# Substitutions in a nanobody modeled against a HicA family toxin

The target was a type II toxin-antitoxin system HicA family toxin from Brachyspira intermedia.

Target sequence: MSKLILKDAKTIEKLLLLLELVQQRQKGSHAFYKHEDGRCTVITFHSSKVISRPLIRKILNEINLYVEEYNNLIEKL

Starting nanobody, numbered sequentially rather than by an antibody scheme: QVQLQESGGGLVQPGGSLRLSCAASGTIRSLGYMGWYRQAPGKERELVASIHPLDSRSYAESVEGRFTISRDNVKNTLYLQMNSLKPEDTAMYYCRDITRNSWGQGTQVTVSS

The predicted pose of the binder on its target:
């Protein structure tokens, strides 16, 4: 089982856009993304630091993306 | 809503080849991030191959060099070319639309001597 790869918020945003989630609104550092099928999640933008493992896990759960699917795609962004 | 229908499974001898197809239908403009999974009896479902919108492909170590994932964006069809099949490739194979969180019903592949 591969460990979850950690990336910064800009990279996670690229992932969401490629998975057809669209930014609905931004409130301060919080950007809200939604898929037409109702799945949604939030990215919080802080400097260039990587997003914590628990928070990335939360995002993956909210968009129904398996860790292996995430790892295979995120390394190419 | 997208619907996925797999085809092309069957019985084949070791060393043989099969080509699986997965036709996507419904309200779909193009294929997104797609994958093939398989599940053998008594085992967990595993990712076999995936292809994302940038046409980058990933393979499970056990099938690399033998399987090729591809897609036809005009027909909205995903393919899995399986060569040099081994008994351990015996499984139900499922198409998954990762972008749209959808699964097909599966197609059986049986490799026996």
């Amino acid at each position: 089982m591969s460990k979850l790869i950690l990336k910064d918020a800009k990279t996670i945003e690229k992932l969401l856009l490629l998975l057809e989630l669209v930014q609905q609104r931004q409130k301060g550092s919080h950007a809200f993304y939604k898929h037409e099928d109702g799945r949604c999640t939030v990215i919080t933008f802080h400097s260039s630091k990587v997003i914590s493992r628990p928070l990335i896990r939360k995002i993956l759960n909210e968009i129904n993306l398996y860790v292996e699917e995430y790892n295979n795609l995120i390394e190419k962004l | 809503q997208v619907q996925l229908q797999e085809s092309g499974g069957g019985l084949v001898q070791p060393g043989g080849s099969l080509r699986l197809s997965c036709a996507a239908s419904g309200t779909i403009r193009s294929l997104g991030y797609m994958g093939w999974y398989r599940q053998a009896p008594g085992k967990e479902r595993e990712l076999v191959a995936s292809i994302h919108p940038l046409d980058s492909r990933s393979y499970a170590e056990s099938v690399e060099g033998r399987f090729t994932i591809s897609r036809d964006n005009v027909k909205n069809t995903l393919y899995l070319q399986m060569n040099s099949l081994k008994p351990e490739d015996t499984a139900m194979y499922y198409c998954r639309d990762i972008t749209r969180n959808s699964w097909g019903q599966g197609t059986q592949v049986t490799v026996s001597s």

All complexes described here were modeled, and every binding outcome is a prediction, not a measurement.

## 1. Ser58Asp

Ser58Asp, in the nanobody's CDR2, improved predicted binding. Aspartate kept serine's contact with target Asn72 and added a salt bridge to target Lys76, which probably explained the gain. Elsewhere, binder Ser56 lost its hydrogen bond to Lys76, binder Leu54 reached target Leu18, and binder Asn101 gained a hydrogen bond to target Asn64. This mutant became the parent, the design on which further substitutions were made.

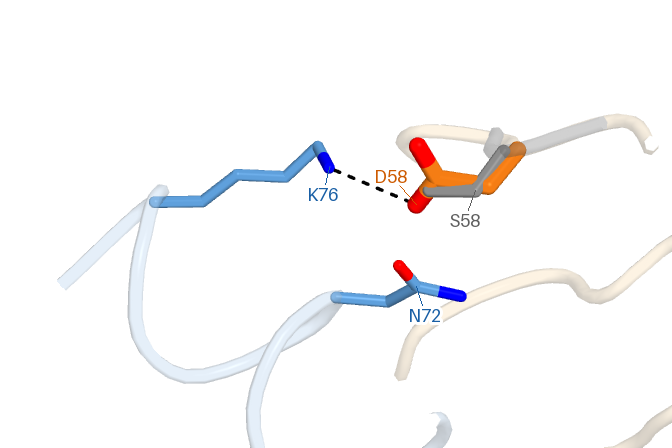
Ser58Asp beside target Asn72 and Lys76, with the old side chain in gray, the new one in orange and target residues in blue. The close-ups each come from a single predicted structure, whose polar contacts are dashed; the discussion ignores those that don't recur across predictions.

## 2. Ser56Thr + Asn101Asp

Ser56Thr + Asn101Asp ranked far worse than the parent and gave no reliable complex. Binder Ser56 had rested against target Lys76, while Asn101 in CDR3 had hydrogen-bonded to target Asn64. Threonine adds a branch and aspartate removes a hydrogen-bond donor; either could have been responsible.

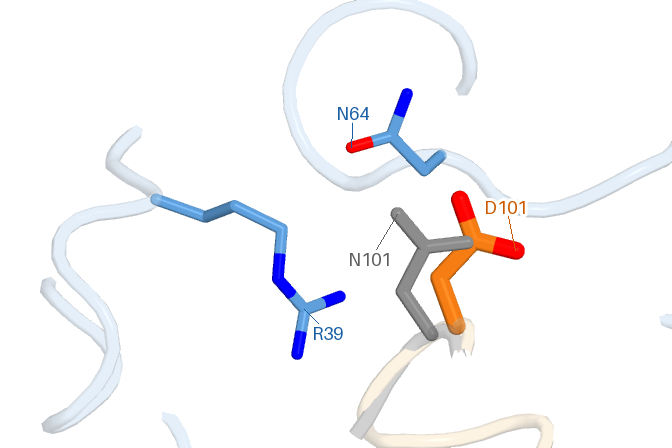
Asn101Asp near target Arg39 and Asn64, with the mutant overlaid on the parent's pose.

## 3. Pro53His + Ser56Asn

Pro53His + Ser56Asn, both in CDR2, greatly reduced predicted binding. Proline had packed against target Leu18 and Leu73. Histidine kept Leu18 and hydrogen-bonded to its backbone but lost Leu73, while Asn56 still touched target Lys76. Binder Leu54 also lost Leu18, and binder Thr99 lost its backbone hydrogen bond to target His35. Poorer coverage of the leucines was a plausible cause, though neither substitution was tested alone.

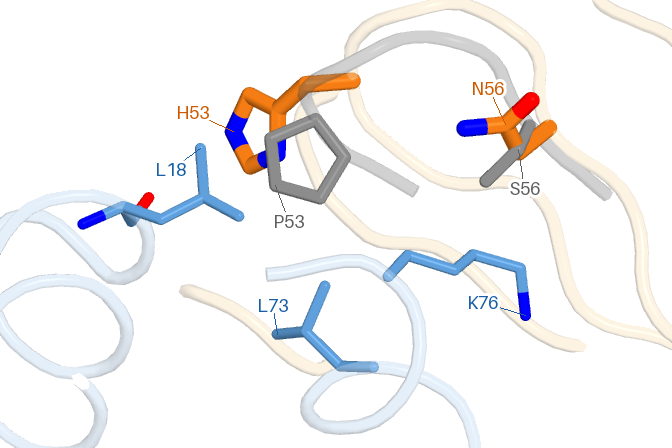
Pro53His and Ser56Asn with target Leu18, Leu73 and Lys76.

## 4. Asp58Ser + Arg96Tyr

Asp58Ser + Arg96Tyr scored far below the parent, with no dependable binding mode. The reversion removed the carboxylate paired with target Lys76. Arg96 in CDR3 had formed a salt bridge with target Glu69, lain against Tyr66 and hydrogen-bonded to the Asn64 backbone. Since the starting design had docked with Ser58, losing the arginine's charge and reach was probably the heavier cost.

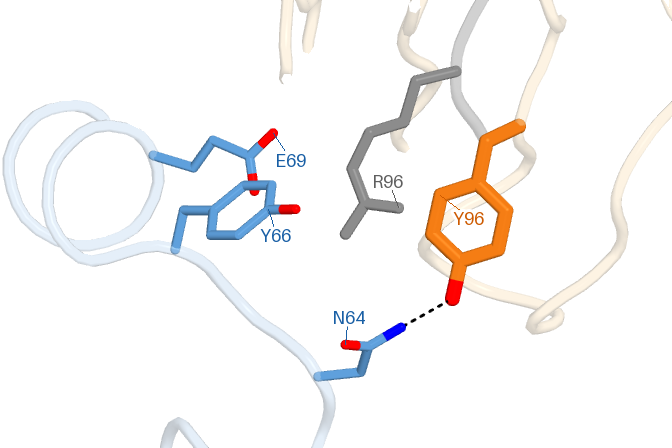
Arg96Tyr with target Asn64, Tyr66 and Glu69.

## 5. Ser50Thr

Ser50Thr, in CDR2, was predicted to impair binding. Serine had only grazed target Asn72, and threonine hydrogen-bonded to it, but binder Leu54 lost contact with target Leu18. The new bond may not have repaid that lost packing.

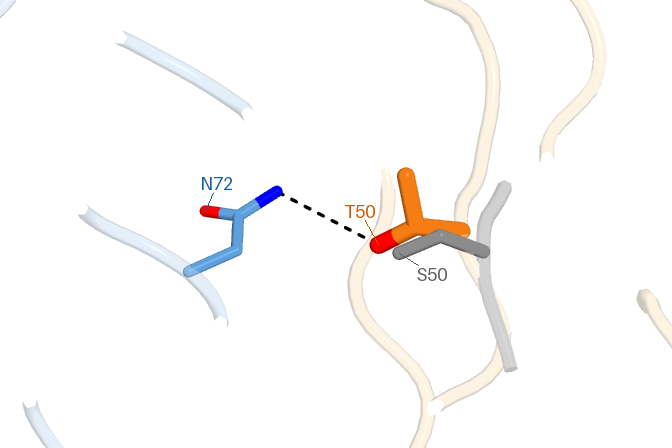
Ser50Thr next to target Asn72.

## 6. His52Lys

His52Lys was computed to be strongly unfavorable, and the nanobody found no convincing placement. The CDR2 histidine had lain against target Asn72, Leu73 and Lys76. A positive charge so close to Lys76 was likely repelled.

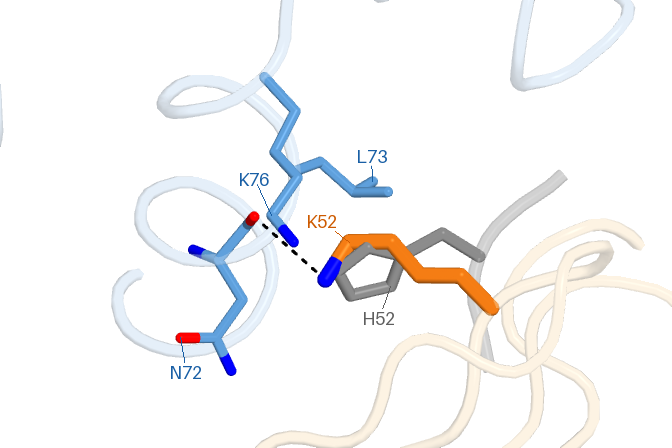
His52Lys with target Asn72, Leu73 and Lys76.

## 7. His52Leu + Ile98Tyr

His52Leu + Ile98Tyr ranked far worse, leaving the docking uncertain. Leucine offered no polar group to target Asn72 or Lys76, both neighbors of the histidine. In CDR3, tyrosine put a large ring where Ile98 had packed against target Glu69. The two effects could not be separated.

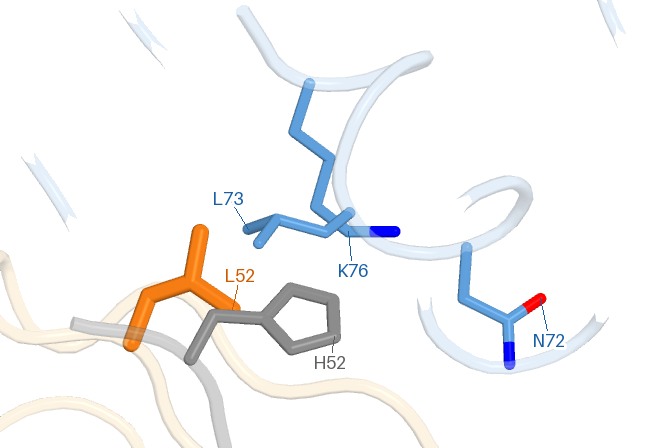
His52Leu with target Asn72, Leu73 and Lys76.

## 8. Tyr33Asp

Tyr33Asp, in CDR1, sharply reduced predicted binding and yielded no trustworthy complex. The tyrosine had covered target Leu19, Glu69 and Leu73 and hydrogen-bonded to the Glu69 backbone. Aspartate was presumably too short to do this, and its charge would suit neither leucines nor a glutamate.

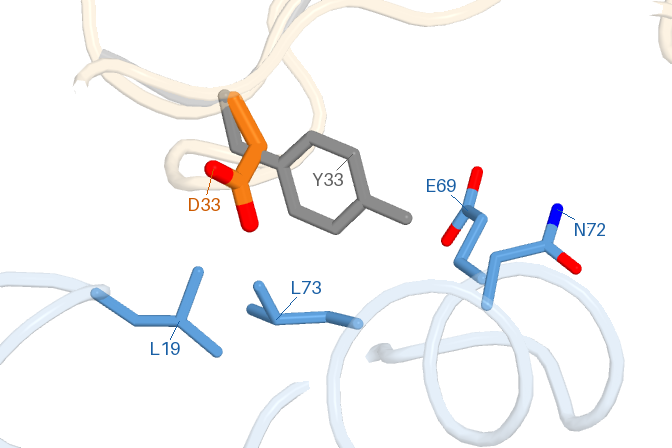
Tyr33Asp near target Leu19, Glu69, Asn72 and Leu73, with the mutant superimposed on the parent's pose.

## 9. Ser56Leu + Thr99Trp

Ser56Leu + Thr99Trp scored far below the parent, and its placement was unresolved. Binder Thr99 had packed against target Leu19 and Glu20, with backbone hydrogen bonds to His35 and Arg39. Tryptophan might have pushed this stretch of CDR3 away, although a nonpolar Leu56 beside target Lys76 could also have hurt.

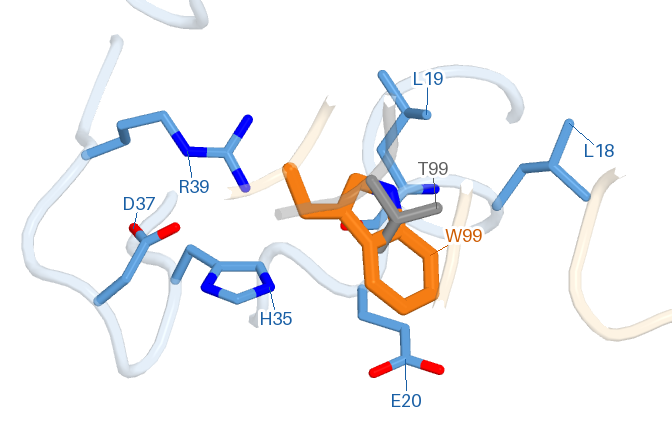
Thr99Trp with target Leu18, Leu19, Glu20, His35, Asp37 and Arg39.

## 10. Tyr33Phe + Arg100Ser

Tyr33Phe + Arg100Ser was predicted to impair binding severely. Phenylalanine kept the packing against target Leu19, Glu69 and Leu73 but, lacking a hydroxyl, lost the bond to the Glu69 backbone. In CDR3, serine gave up arginine's salt bridge to target Glu20 and merely brushed Asp37 and Arg39. Binder Leu54, Arg96 and Asn101 also lost interactions, suggesting a general loosening that could not be assigned to either substitution.

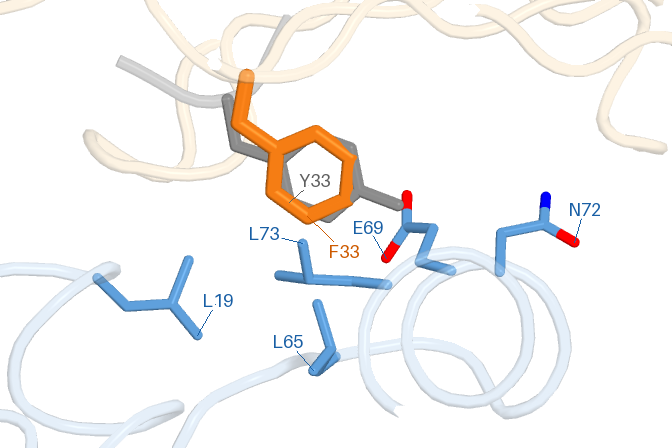
Tyr33Phe with target Leu19, Leu65, Glu69, Asn72 and Leu73.

## 11. Tyr33Trp

Tyr33Trp ranked far worse, with no well-defined complex. Tryptophan is aromatic and can donate a hydrogen bond, but its broader ring probably could not reproduce tyrosine's fit against target Leu19, Leu73 and the Glu69 backbone.

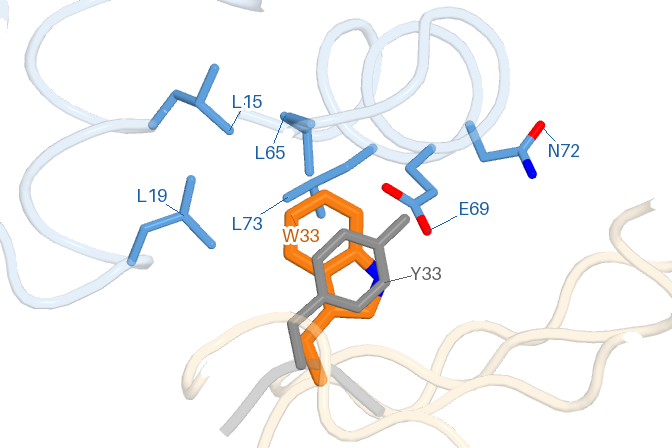
Tyr33Trp with target Leu15, Leu19, Leu65, Glu69, Asn72 and Leu73.

## 12. Asp58Gly + Ile98Leu

Asp58Gly + Ile98Leu was computed to be highly unfavorable and gave no credible docking. Glycine removed the side chain that had met target Asn72 and Lys76. Leucine kept isoleucine's size but moved the branch point beside target Glu69. Lost charge pairing, altered shape or both may have mattered.

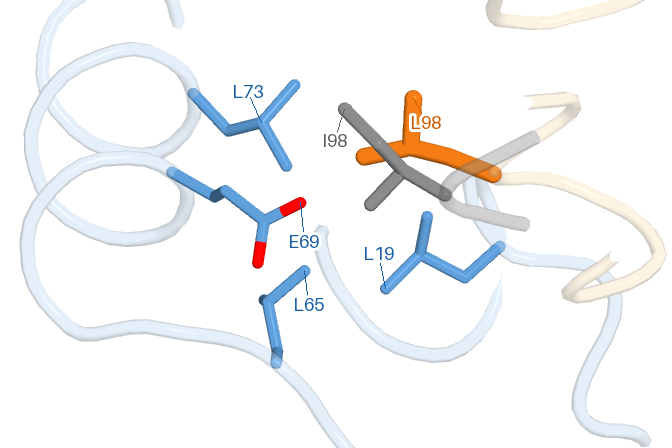
Ile98Leu with target Leu19, Leu65, Glu69 and Leu73.

## 13. Ser50His + His52Asp

Ser50His + His52Asp scored above the parent. Where serine had hardly reached target Asn72, His50 packed against target Glu68 and Glu69. Asp52 kept the contact with Leu73 and traded histidine's packing on Asn72 and Lys76 for a salt bridge to Lys76. Binder Tyr33 and Ser56 gained hydrogen bonds to Asn72 and Lys76 respectively, and binder Leu54 reached Leu73. Fuller packing and complementary charge were both plausible contributors, and the pair was carried forward as the new parent.

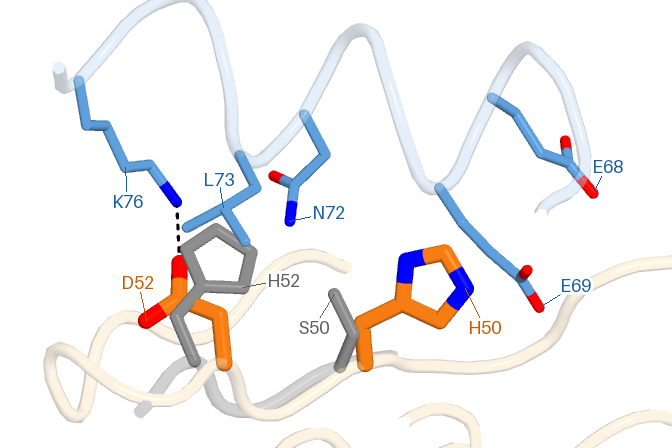
His52Asp and Ser50His with target Glu68, Glu69, Asn72, Leu73 and Lys76.

## 14. Ile98Trp

With Ile98Trp, predicted binding fell steeply and no reliable arrangement emerged. Isoleucine had fitted against target Glu69, where tryptophan was probably too bulky. The earlier mutant carrying the smaller leucine had also ranked poorly, so shape might matter as well, though that mutant had a second substitution.

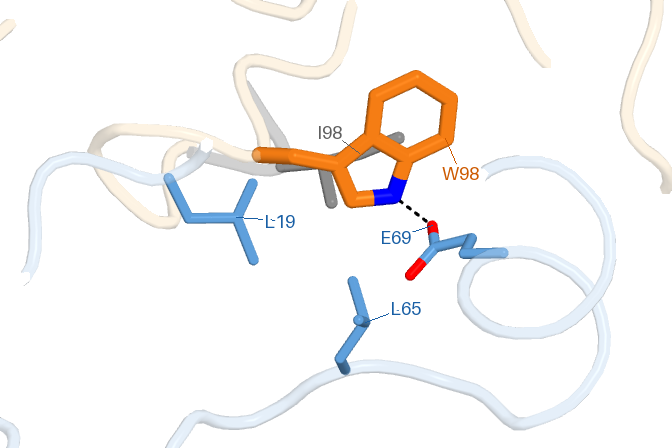
Ile98Trp with target Leu19, Leu65 and Glu69.

## 15. Ser56Asp + Arg100Lys

Ser56Asp + Arg100Lys reduced predicted binding. Asp56 replaced serine's hydrogen bond to target Lys76 with a salt bridge, and Lys100 kept arginine's pairing with target Glu20 while adding Glu36. These contacts did not explain the decline, although Asp56 may have crowded negative charge beside binder Asp52 and Asp58.

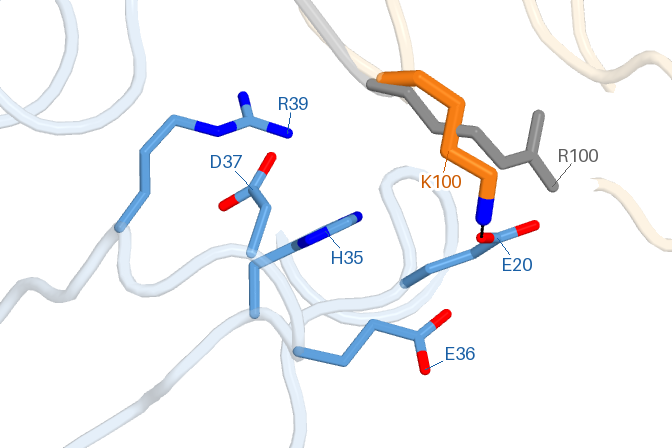
Arg100Lys with target Glu20, His35, Glu36, Asp37 and Arg39.

## 16. Ser30Arg + Arg100Gln

Ser30Arg + Arg100Gln was predicted to improve binding. Ser30 in CDR1 had made no consistent contact, and arginine only skimmed target Glu20. Gln100 exchanged the salt bridge to Glu20 for hydrogen bonds to target Glu20 and His35. A neutral amide may suit this loop region of mixed charge, but Arg30 could also have helped by keeping a positive charge near Glu20. This mutant became the parent.

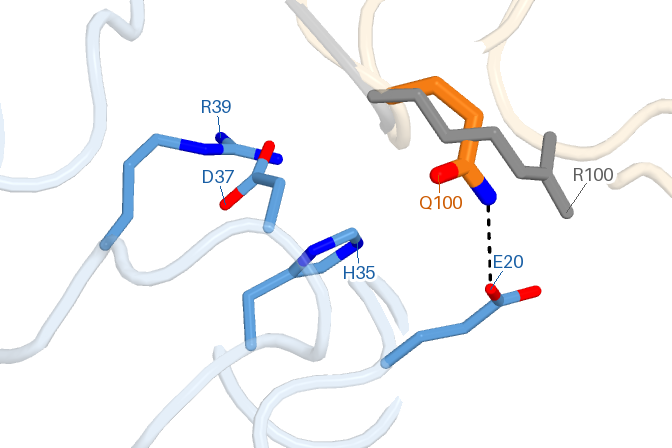
Arg100Gln with target Glu20, His35, Asp37 and Arg39.

## 17. Gln100Val

Gln100Val ranked far worse than the parent. Valine lost the hydrogen bonds to target Glu20 and His35 and made only glancing contact with His35, Asp37 and Arg39. Neighboring binder Asn101 lost its packing on target Arg39 and its hydrogen bond to Asn64. A short nonpolar side chain apparently could not hold CDR3 against this polar surface.

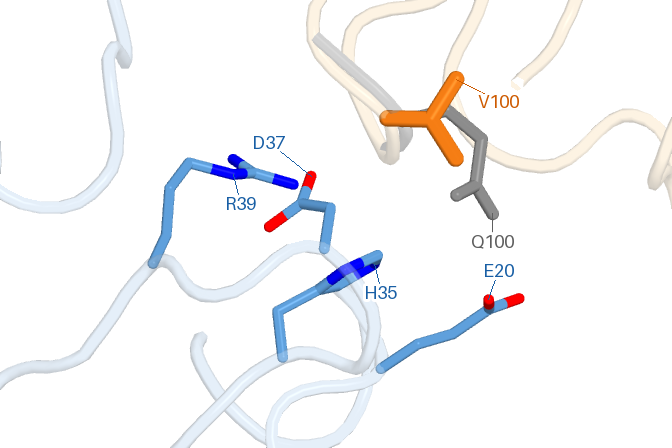
Gln100Val with target Glu20, His35, Asp37 and Arg39.

## The final design and what the predictions favored

The best design was mutant 16, carrying Ser30Arg + Ser50His + His52Asp + Ser58Asp + Arg100Gln. It ranked far better than the starting nanobody, and its interface was modeled with confidence.

Final sequence: QVQLQESGGGLVQPGGSLRLSCAASGTIRRLGYMGWYRQAPGKERELVAHIDPLDSRDYAESVEGRFTISRDNVKNTLYLQMNSLKPEDTAMYYCRDITQNSWGQGTQVTVSS

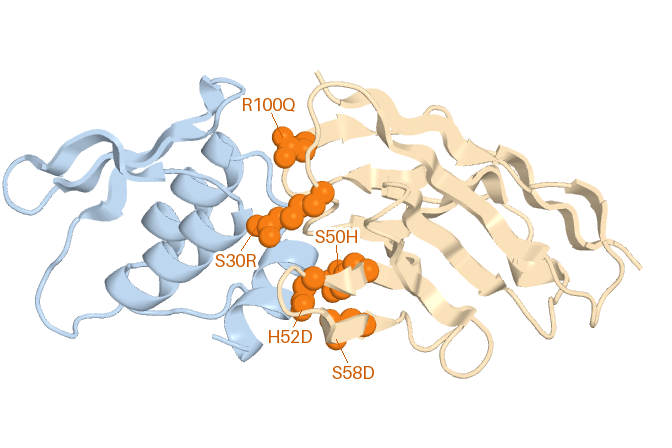
The whole final complex, with the target in pale blue, the binder in pale orange and side chains differing from the start as orange spheres.

The predictions favored nonpolar cover for the target's helical Leu18, Leu19 and Leu73, supplied by binder Tyr33, Pro53 and Leu54. Position 33 appeared to need tyrosine's ring and hydroxyl, and scored poorly as aspartate or tryptophan.

Around target Lys76, they favored aspartates at binder positions 52 and 58 and a small serine at 56. Lysine at 52 was disfavored, as was every mutant that replaced Ser56, though each of those carried another substitution.

Target Glu69 was met by the positive charge of binder Arg96, the compact Ile98 and His50, which in the final model also hydrogen-bonded to target Asn72. Framework Tyr37, Leu47 and Trp103, never varied, completed the contacts with target Tyr66, Glu68 and Glu69.

Near target Glu20, His35, Arg39 and Asn64, the favored CDR3 kept Thr99 and Asn101 and had a long polar side chain at 100, best as glutamine alongside Arg30. The predictions argued against valine at 100, against bulky aromatics at 98 and probably at 96 and 99, and against assuming that an extra hydrogen bond or salt bridge must help.